# Designing a minibinder for a Kitasatospora DsbA family protein

The target is a DsbA family protein from Kitasatospora, possibly a single domain of it.

Target sequence: MTTEASLPRLELWCELQCPDCRTSLDDVRALRERYGDALTIEFRHFPLERHKHAYEAAEAAEEAFAQGQGWPFVEAVLARTEELAERGQELLIEVAAGLGLDTEEIELALVDGRHTLIVDADQAEGKAIGVTGTPTYVVAGQRLDGGQSQEGLRERIVALLEA

The starting design is a three-helix minibinder of 79 residues: QNIYSDEDLYEFSLERMSNKLELFEKYVKKRSKSKDGKERLKELSERFDYYEYLLKRVKNGEITPKELIQKLREEHDIV

Predicted complex (target, then binder):
């Protein structure tokens, strides 16, 4: 039927002020090791209203994706979620600078709304399919809640990918 | 029952775009050479007119939210 790129896409609804999304990076890394280029893991924005800087972090992440370094940006910000909660945009720009991104464009993306429609459309889609929190995985039409370490979560994802 | 509909997307995104226009106006005033600021505000306004057009197509069922996202990412060279 297909090439090595035939696996269903794995979607991760996530936001960068969420500590549980930080924990999910272990699963993301393990799945990348297992499947390499055969697996696409798509970052889907789901900023939680209770997290003061989650929306602007989503805007910055989308700009980092536009500059070709989205996942490194996501991972770097998630490694520093407590700093994001306290420093907001200052952390986002610092992380972008450390990755060699065009930080003027990151700063503009935080204020000129260039990515608001993508972030809002992701959030709307997440709500429409029943996402209520982060992280949430979707693969092969199945929604898997990943907000806490769940026994067998990675195994369930693998099973759905290989079905 | 759908608790976050295409109508909700339209309404929430328009409100957010209005707030961003106000925020950007303040940002430009703090940094502006006057001509550059007016051109940037015009460009943002034109972008939001385009975004409203796309949102109406989603609301009317002409494109899906996923198709909207893909279109915008292609225009921004996001893969």
């Amino acid at each position: 039927m297909t090439t090595e790129a035939s696996l269903p896409r794995l979607e991760l609804w996530c936001e960068l002020q969420c500590p549980d999304c930080r924990t999910s990076l272990d699963d993301v890394r393990a799945l990348r090791e297992r499947y390499g280029d055969a697996l696409t893991i798509e970052f889907r924005h789901f900023p939680l209203e209770r997290h003061k800087h989650a929306y602007e972090a989503a805007e910055a992440a989308e700009e980092a994706f536009a500059q070709g370094q989205g996942w490194p940006f996501v991972e770097a910000v998630l490694a520093r979620t407590e700093e994001l909660a306290e420093r907001g945009q200052e952390l986002l720009i610092e992380v972008a600078a450390g990755l060699g991104l065009d930080t003027e464009e990151i700063e503009l993306a935080l204020v000129d709304g260039r990515h608001t429609l993508i972030v809002d459309a992701d959030q709307a889609e997440g709500k429409a399919i029943g996402v209520t929190g982060t992280p949430t995985y979707v693969v092969a039409g199945q929604r898997l809640d990943g907000g806490q370490s769940q026994e067998g979560l990675r195994e369930r994802i693998v099973a759905l990918l290989e079905a | 029952q759908n608790i976050y509909s295409d109508e909700d997307l339209y309404e929430f995104s328009l409100e957010r775009m209005s707030n961003k226009l106000e925020l950007f106006e303040k940002y430009v005033k703090k940094r502006s050479k006057s001509k550059d600021g007016k051109e940037r505000l015009k460009e943002l306004s034109e972008r939001f007119d385009y975004y409203e057009y796309l949102l109406k197509r989603v609301k009317n069922g002409e494109i899906t939210p996923k198709e909207l996202i893909q279109k915008l990412r292609e225009e921004h060279d996001i893969v």

The site centers on the target's helical stretches from Glu104 to Lys127, where hydrophobic residues such as Val111, Leu117 and Ile118 lie among many acidic ones. A neighboring helix contributes Tyr55, Glu59 and Glu62, and nearby strands add Glu11, Glu42 and Arg44.

Every structure and outcome here is a prediction, and none rests on a binding measurement.

Each step makes one or more substitutions in the binder and is compared with the baseline, the best design so far. Residues belong to the binder unless identified as the target's.

## Step 1: Leu55 to Val and Asp77 to Glu

Problem: What follows from Leu55 to Val in helix 2, together with Asp77 to Glu in helix 3?

Solution: Predicted binding is weaker, and the baseline stays. Leu55 rests against target Leu117, a contact the shorter valine does not maintain. Position 77 has no lasting target contact in either form. The lost hydrophobic contact is a plausible cause, though the two substitutions are not separated.

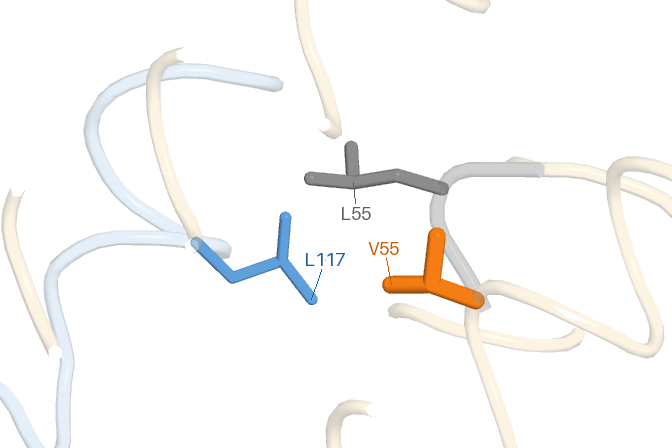
Leu55 to Val near target Leu117, with the old side chain in gray, the new one in orange and target residues in blue. Each close-up shows one of several predicted models, with close polar atoms joined by dashes; the text follows the consensus of the predictions, so the two can differ.

## Step 2: Tyr27 to Phe and Leu72 to Gln

Problem: How does the design fare with Tyr27 to Phe in helix 1 and Leu72 to Gln in helix 3?

Solution: It underperforms in silico by a wide margin and is set aside. In the baseline, Tyr27 lies against target Glu107, Leu108 and Val111, while Leu72 meets target Leu117 and Ile118. The variant cannot be placed reliably on the target, so its contacts are unknown. A polar amide may suit that hydrophobic patch poorly, but losing the tyrosine hydroxyl could also matter.

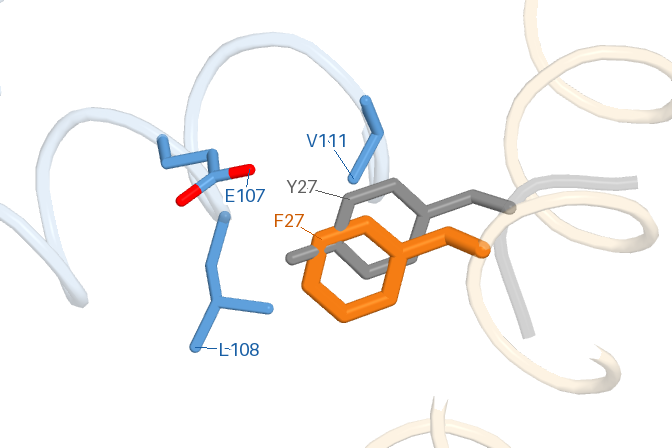
Tyr27 to Phe, shown with target Glu107, Leu108 and Val111.

## Step 3: Tyr51 to Glu

Problem: What does Tyr51 to Glu, in helix 2, do on its own?

Solution: Predicted binding is about the same, so Tyr51 stays. The tyrosine hydrogen-bonds to the backbone of target Arg114 and touches both that residue and target Leu117. Glutamate keeps only the Leu117 contact, which suggests that the hydrogen bond is dispensable.

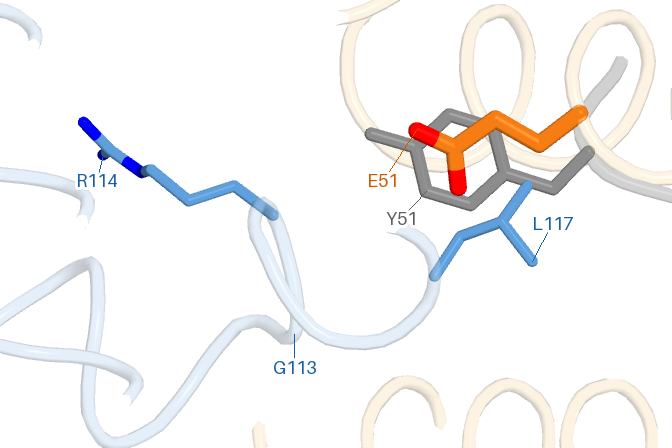
Tyr51 to Glu beside target Gly113, Arg114 and Leu117.

## Step 4: Lys66 to Arg

Problem: What is the effect of Lys66 to Arg in helix 3?

Solution: The design outperforms the baseline in silico and replaces it. Lysine only grazes target Glu125, whereas arginine settles against it and forms a salt bridge with target Glu11. The longer reach and broad charged tip of arginine probably explain the gain, despite the like charge of target Arg44 nearby.

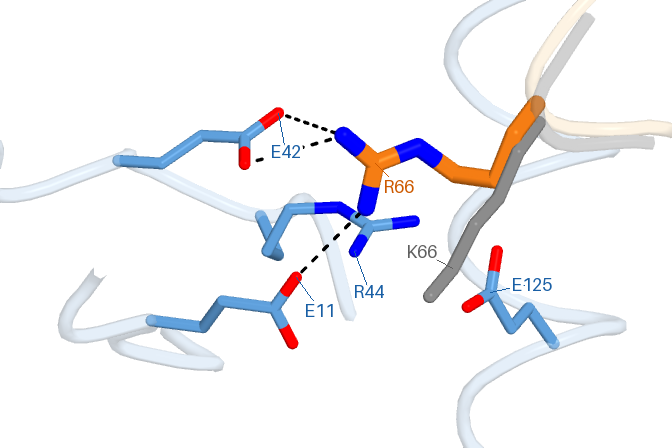
Lys66 to Arg among target Glu11, Glu42, Arg44 and Glu125.

## Step 5: Leu9 to Glu, Arg16 to Gln and Leu55 to Tyr

Problem: What happens when Leu9 to Glu and Arg16 to Gln, both in helix 1, accompany Leu55 to Tyr?

Solution: The variant is predicted to bind more weakly and is dropped. Glu9 gives up the leucine's contacts with target Asp120 and Ala121, and Tyr55 of the binder loses touch with target Leu117. Gln16 still lies against target Tyr55 and Thr116, but lacks the arginine's hydrogen bond to the former and its salt bridge to target Asp120. With so many losses at once, no single substitution can be blamed.

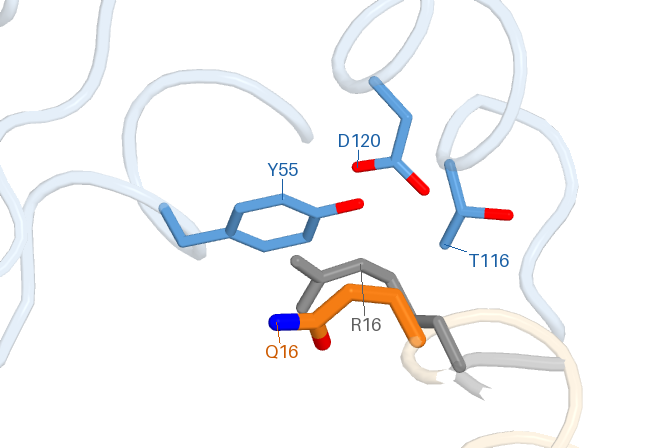
Arg16 to Gln near target Tyr55, Thr116 and Asp120.

## Step 6: Tyr51 to Asp

Problem: How does Tyr51 to Asp compare with the baseline?

Solution: It underperforms in silico, and Tyr51 remains. Like glutamate, aspartate keeps target Leu117 and loses target Arg114, so that loss alone does not explain the result. Here Leu23 and Phe24 also part from target Val111, and Arg31 loses its salt bridge to target Glu107. Aspartate is shorter and less favorable in helices than glutamate, and may shift how the binder sits.

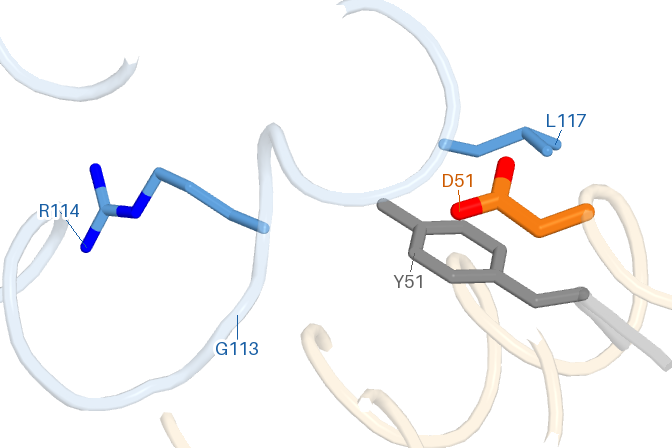
Tyr51 to Asp, with target Gly113, Arg114 and Leu117.

## Step 7: Arg16 to Gln and His76 to Arg

Problem: What comes of pairing Arg16 to Gln with His76 to Arg in helix 3?

Solution: Predicted binding is stronger, and both enter the baseline. His76 only brushes target Ala66, while Arg76 contacts target Glu62, Ala66 and His115 and forms a salt bridge with Glu62. Gln16 loses the salt bridge to target Asp120 but this time keeps the hydrogen bond to target Tyr55. The new charge pair may help, although either substitution could supply the gain.

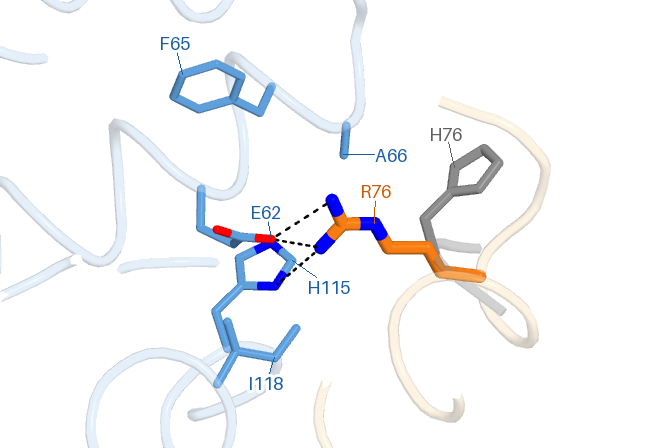
His76 to Arg near target Glu62, Phe65, Ala66 and His115.

## Step 8: Gln16 to Arg, Met17 to Leu and Phe24 to Leu

Problem: How does helix 1 respond to Gln16 to Arg, Met17 to Leu and Phe24 to Leu?

Solution: The design is predicted to bind more weakly, so none is kept. Arg16 regains the salt bridge to target Asp120, and Leu17 meets target Gly113, Thr116 and Leu117, where methionine made only glancing contact. Leu24 keeps target Asp112 but loses target Val111. The contacts give no clear explanation, and added contacts evidently do not guarantee a better prediction.

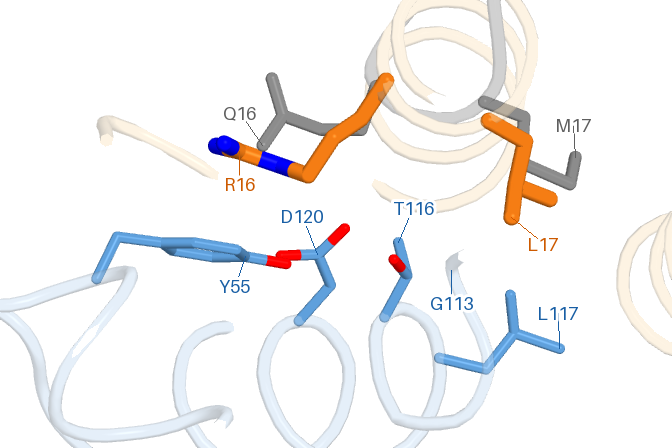
Gln16 to Arg and Met17 to Leu, facing target Tyr55, Gly113, Thr116, Leu117 and Asp120.

## Step 9: Ser5 to Ile and Arg76 to Glu

Problem: What results from Ser5 to Ile in the N-terminal loop, combined with Arg76 to Glu?

Solution: The variant roughly matches the baseline in silico and is not adopted. Ile5 reaches target Ala124 and Ala128, where serine had no lasting contact. Glu76 keeps target His115, loses the salt bridge to target Glu62 and approaches the like charge of target Glu63. A hydrophobic gain may offset an electrostatic loss, or both may matter little.

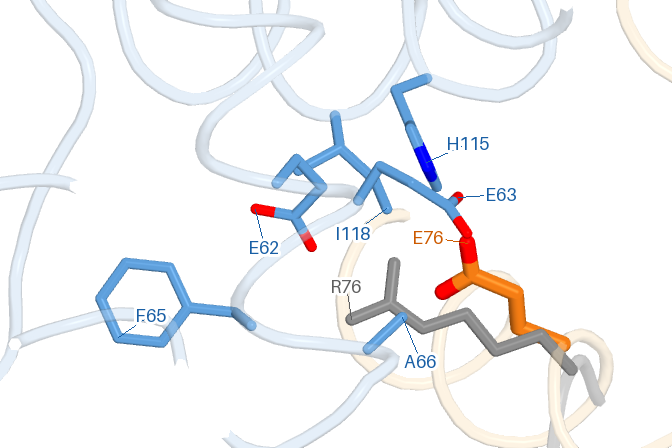
Arg76 to Glu beside target Glu62, Glu63 and His115.

## Step 10: Phe24 to Leu, Leu44 to Phe and Pro65 to Ile

Problem: What do Phe24 to Leu, Leu44 to Phe and Pro65 to Ile, one in each helix, do together?

Solution: The design is predicted to bind more tightly and becomes the baseline. Leu24 preserves the contacts with target Val111 and Asp112, and Phe44 preserves the one with Asp112. Ile65 sits against target Ala121, which proline scarcely reached. The leucine and phenylalanine may compensate for each other in size, and isoleucine may add hydrophobic contact, but the credit belongs to the set.

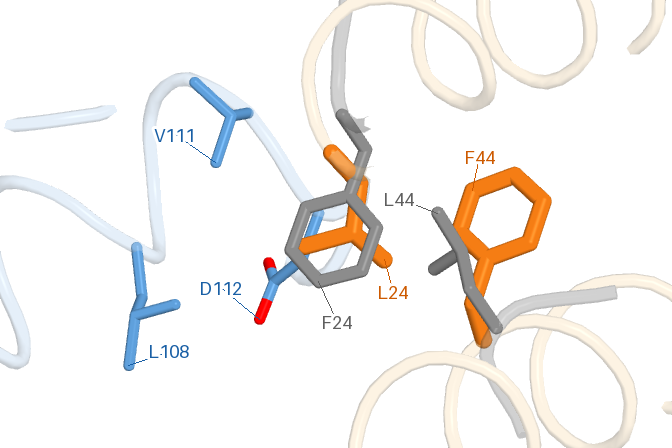
Phe24 to Leu and Leu44 to Phe around target Leu108, Val111 and Asp112.

## Step 11: Met17 to Leu, Tyr51 to Asp and Lys56 to Asp

Problem: Where does Met17 to Leu lead when joined by Tyr51 to Asp and Lys56 to Asp in helix 2?

Solution: Predicted binding is weaker, and the baseline holds. Leu17 touches target Gly113 and Thr116 just as methionine does, and position 56 stays off the target. Asp51 loses target Arg114, and contact between position 24 and target Val111 disappears again. Asp51 is the leading suspect, since it underperforms in silico by itself in step 6.

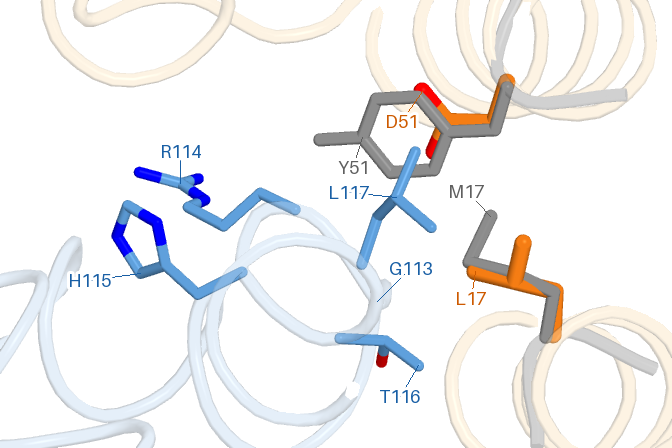
Tyr51 to Asp and Met17 to Leu, with target Gly113, Arg114, Thr116 and Leu117.

## Step 12: Leu14 to Ile and Ile78 to Ala

Problem: What is the outcome of Leu14 to Ile in helix 1 and Ile78 to Ala in the C-terminal loop?

Solution: Predicted binding is essentially unchanged, and neither is kept. Ile78 touches the target in the starting design, but in this baseline neither position has a lasting contact, before or after substitution. That probably explains the tolerance.

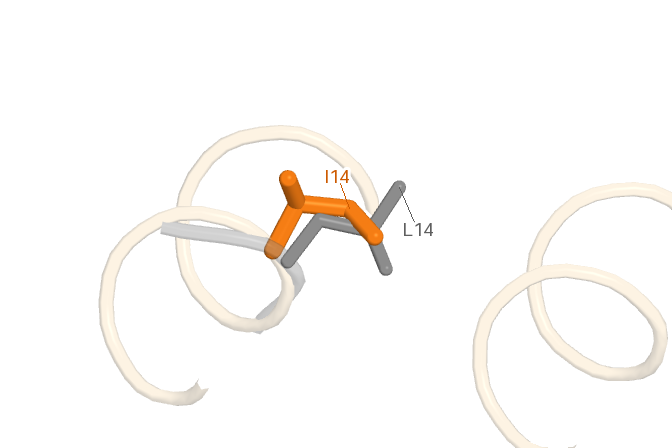
Leu14 to Ile, with no target residue close enough to be drawn.

## Step 13: Leu9 to Gln and Gln16 to Arg

Problem: How do Leu9 to Gln and Gln16 to Arg perform as a pair?

Solution: They underperform in silico and are discarded. Gln9 only skims target Asp120 and Ala124, in place of the leucine's firmer contact with target Asp120 and Ala121. Arg16 restores its salt bridge to Asp120, but this does not save the pair. As in step 5, a polar residue at position 9 accompanies weaker predicted binding, although position 16 changes both times.

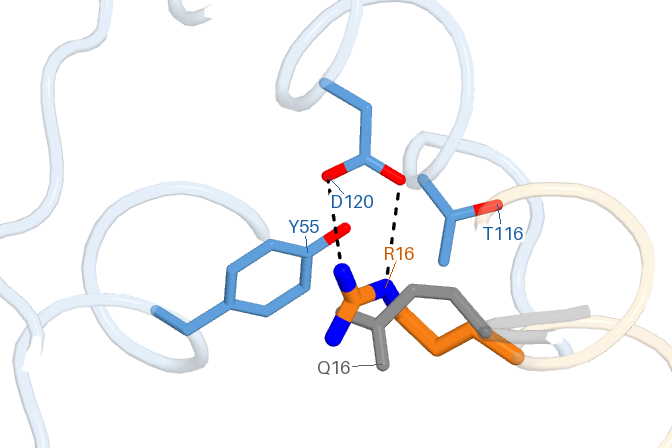
Gln16 to Arg, shown with target Tyr55, Thr116 and Asp120.

## Step 14: Lys56 to Asp

Problem: What does Lys56 to Asp do alone?

Solution: It performs on a par with the baseline in silico, and Lys56 stays. Neither side chain engages the target. This suggests that the weaker prediction in step 11 comes from the other substitutions.

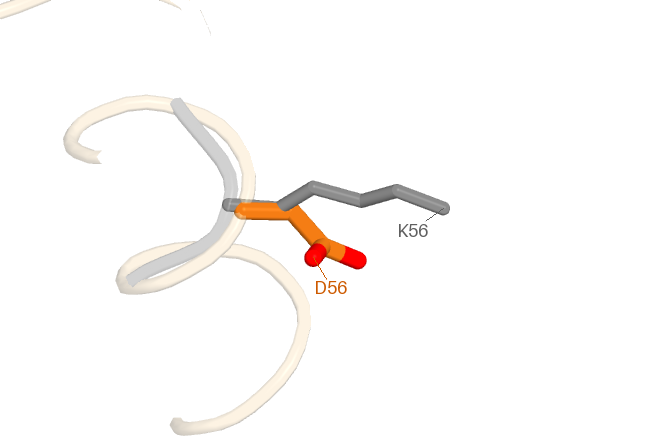
Lys56 to Asp, with no target residue near enough to appear.

## Step 15: Tyr4 to Lys, Arg31 to Lys and Arg73 to Gln

Problem: What follows from Tyr4 to Lys in the N-terminal loop, Arg31 to Lys in helix 1 and Arg73 to Gln in helix 3?

Solution: Predicted binding hardly moves, so the baseline is retained. Lys4 loses the contact with target Lys127, while Lys31 preserves the salt bridge to target Glu107. Gln73 trades salt bridges with target Glu42, Glu62 and Asp122, and contact with target Ile118, for a hydrogen bond to Glu42. New target contacts from Asn2 and Ile3 may compensate, or the bridges may be worth less than they appear.

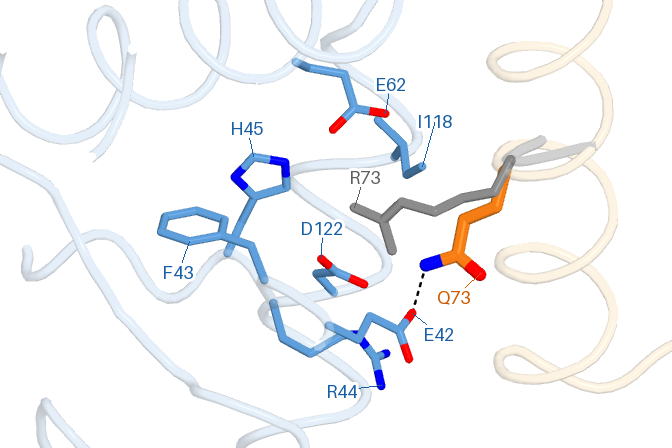
Arg73 to Gln among target Glu42, Arg44, Glu62, Ile118 and Asp122.

## Step 16: Leu9 to Phe, Leu24 to Pro and Arg47 to Lys

Problem: How does the binder fare with Leu9 to Phe, Leu24 to Pro and, in helix 2, Arg47 to Lys?

Solution: It is predicted to bind far more weakly and is set aside. Phe9 extends the leucine's contacts to target Leu117 and Ala124. However, Pro24 loses target Asp112 and scarcely reaches target Val111, and Lys47 lacks the arginine's salt bridge to Asp112 and hydrogen bond to its backbone. Proline may also distort helix 1. Disruption around target Asp112 is a reasonable explanation, though no substitution is isolated.

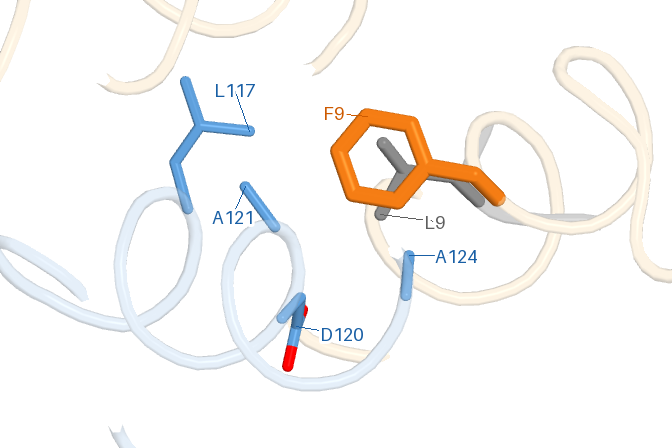
Leu9 to Phe against target Leu117, Asp120, Ala121 and Ala124.

## Step 17: Phe12 to Gln and Arg73 to Glu

Problem: What happens with Phe12 to Gln in helix 1 and Arg73 to Glu?

Solution: The design is about level with the baseline in silico and is not adopted. Gln12 loses the contact with target Asp120. Glu73 gives up the arginine's salt bridges and lies near the like charge of target Glu42, but pairs with target Arg44. This patch carries both charges, which may be why positive, neutral and negative residues all appear tolerable.

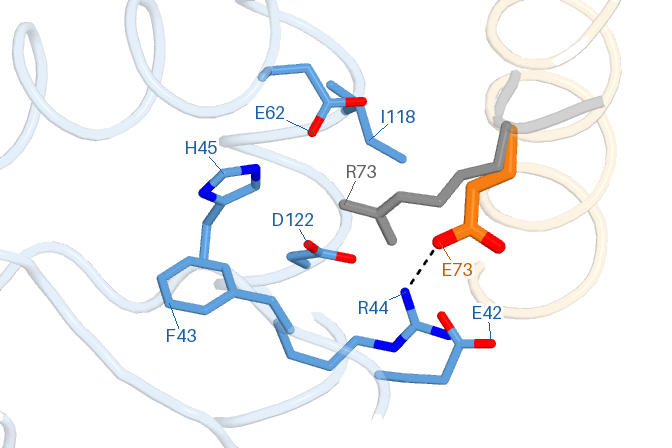
Arg73 to Glu near target Glu42, Arg44, Glu62 and Asp122.

## The final design

The best design is the baseline from step 10: QNIYSDEDLYEFSLEQMSNKLELLEKYVKKRSKSKDGKERLKEFSERFDYYEYLLKRVKNGEITIRELIQKLREERDIV

It carries Arg16 to Gln, Phe24 to Leu, Leu44 to Phe, Pro65 to Ile, Lys66 to Arg and His76 to Arg. It outperforms the starting design in silico by a large margin, and its interface is predicted with confidence.

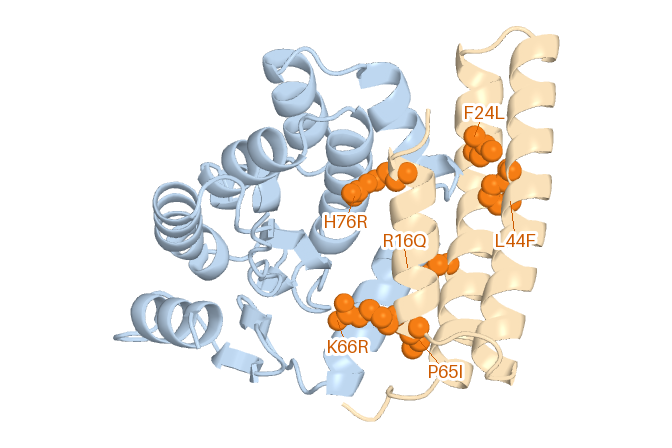
The final complex, with the target in pale blue, the binder in pale orange and side chains that differ from the start as orange spheres.

## What this target wants from a binder

The predictions favor hydrophobic cover along the target's central helix. Leu55, Leu68 and Leu72 meet target Leu117, Ile69 and Leu72 meet target Ile118, and Leu9 and Ile65 meet target Ala121. Leu23, Leu24 and Tyr27 cover target Val111, with Phe44 against target Asp112. Some of these positions are never varied, so their role is inferred from contacts alone.

Around this core, the predictions favor long positive side chains that reach acidic residues. Arg66, paired with target Glu11 and Glu125, has the clearest support. Lys20, Arg31, Arg47 and Arg76 pair with target Glu59, Glu107, Asp112 and Glu62, respectively. Not every salt bridge appears necessary: the best design has a neutral glutamine at position 16, hydrogen-bonded to target Tyr55, and position 73 tolerates varied charge. Positions 14, 56 and 78 also appear permissive.

The predictions disfavor aspartate at position 51, even though glutamate is tolerated there. On the less direct evidence of combined substitutions, they also argue against polar residues at positions 9 and 72, valine or tyrosine in place of Leu55, and proline at position 24 together with the loss of Arg47.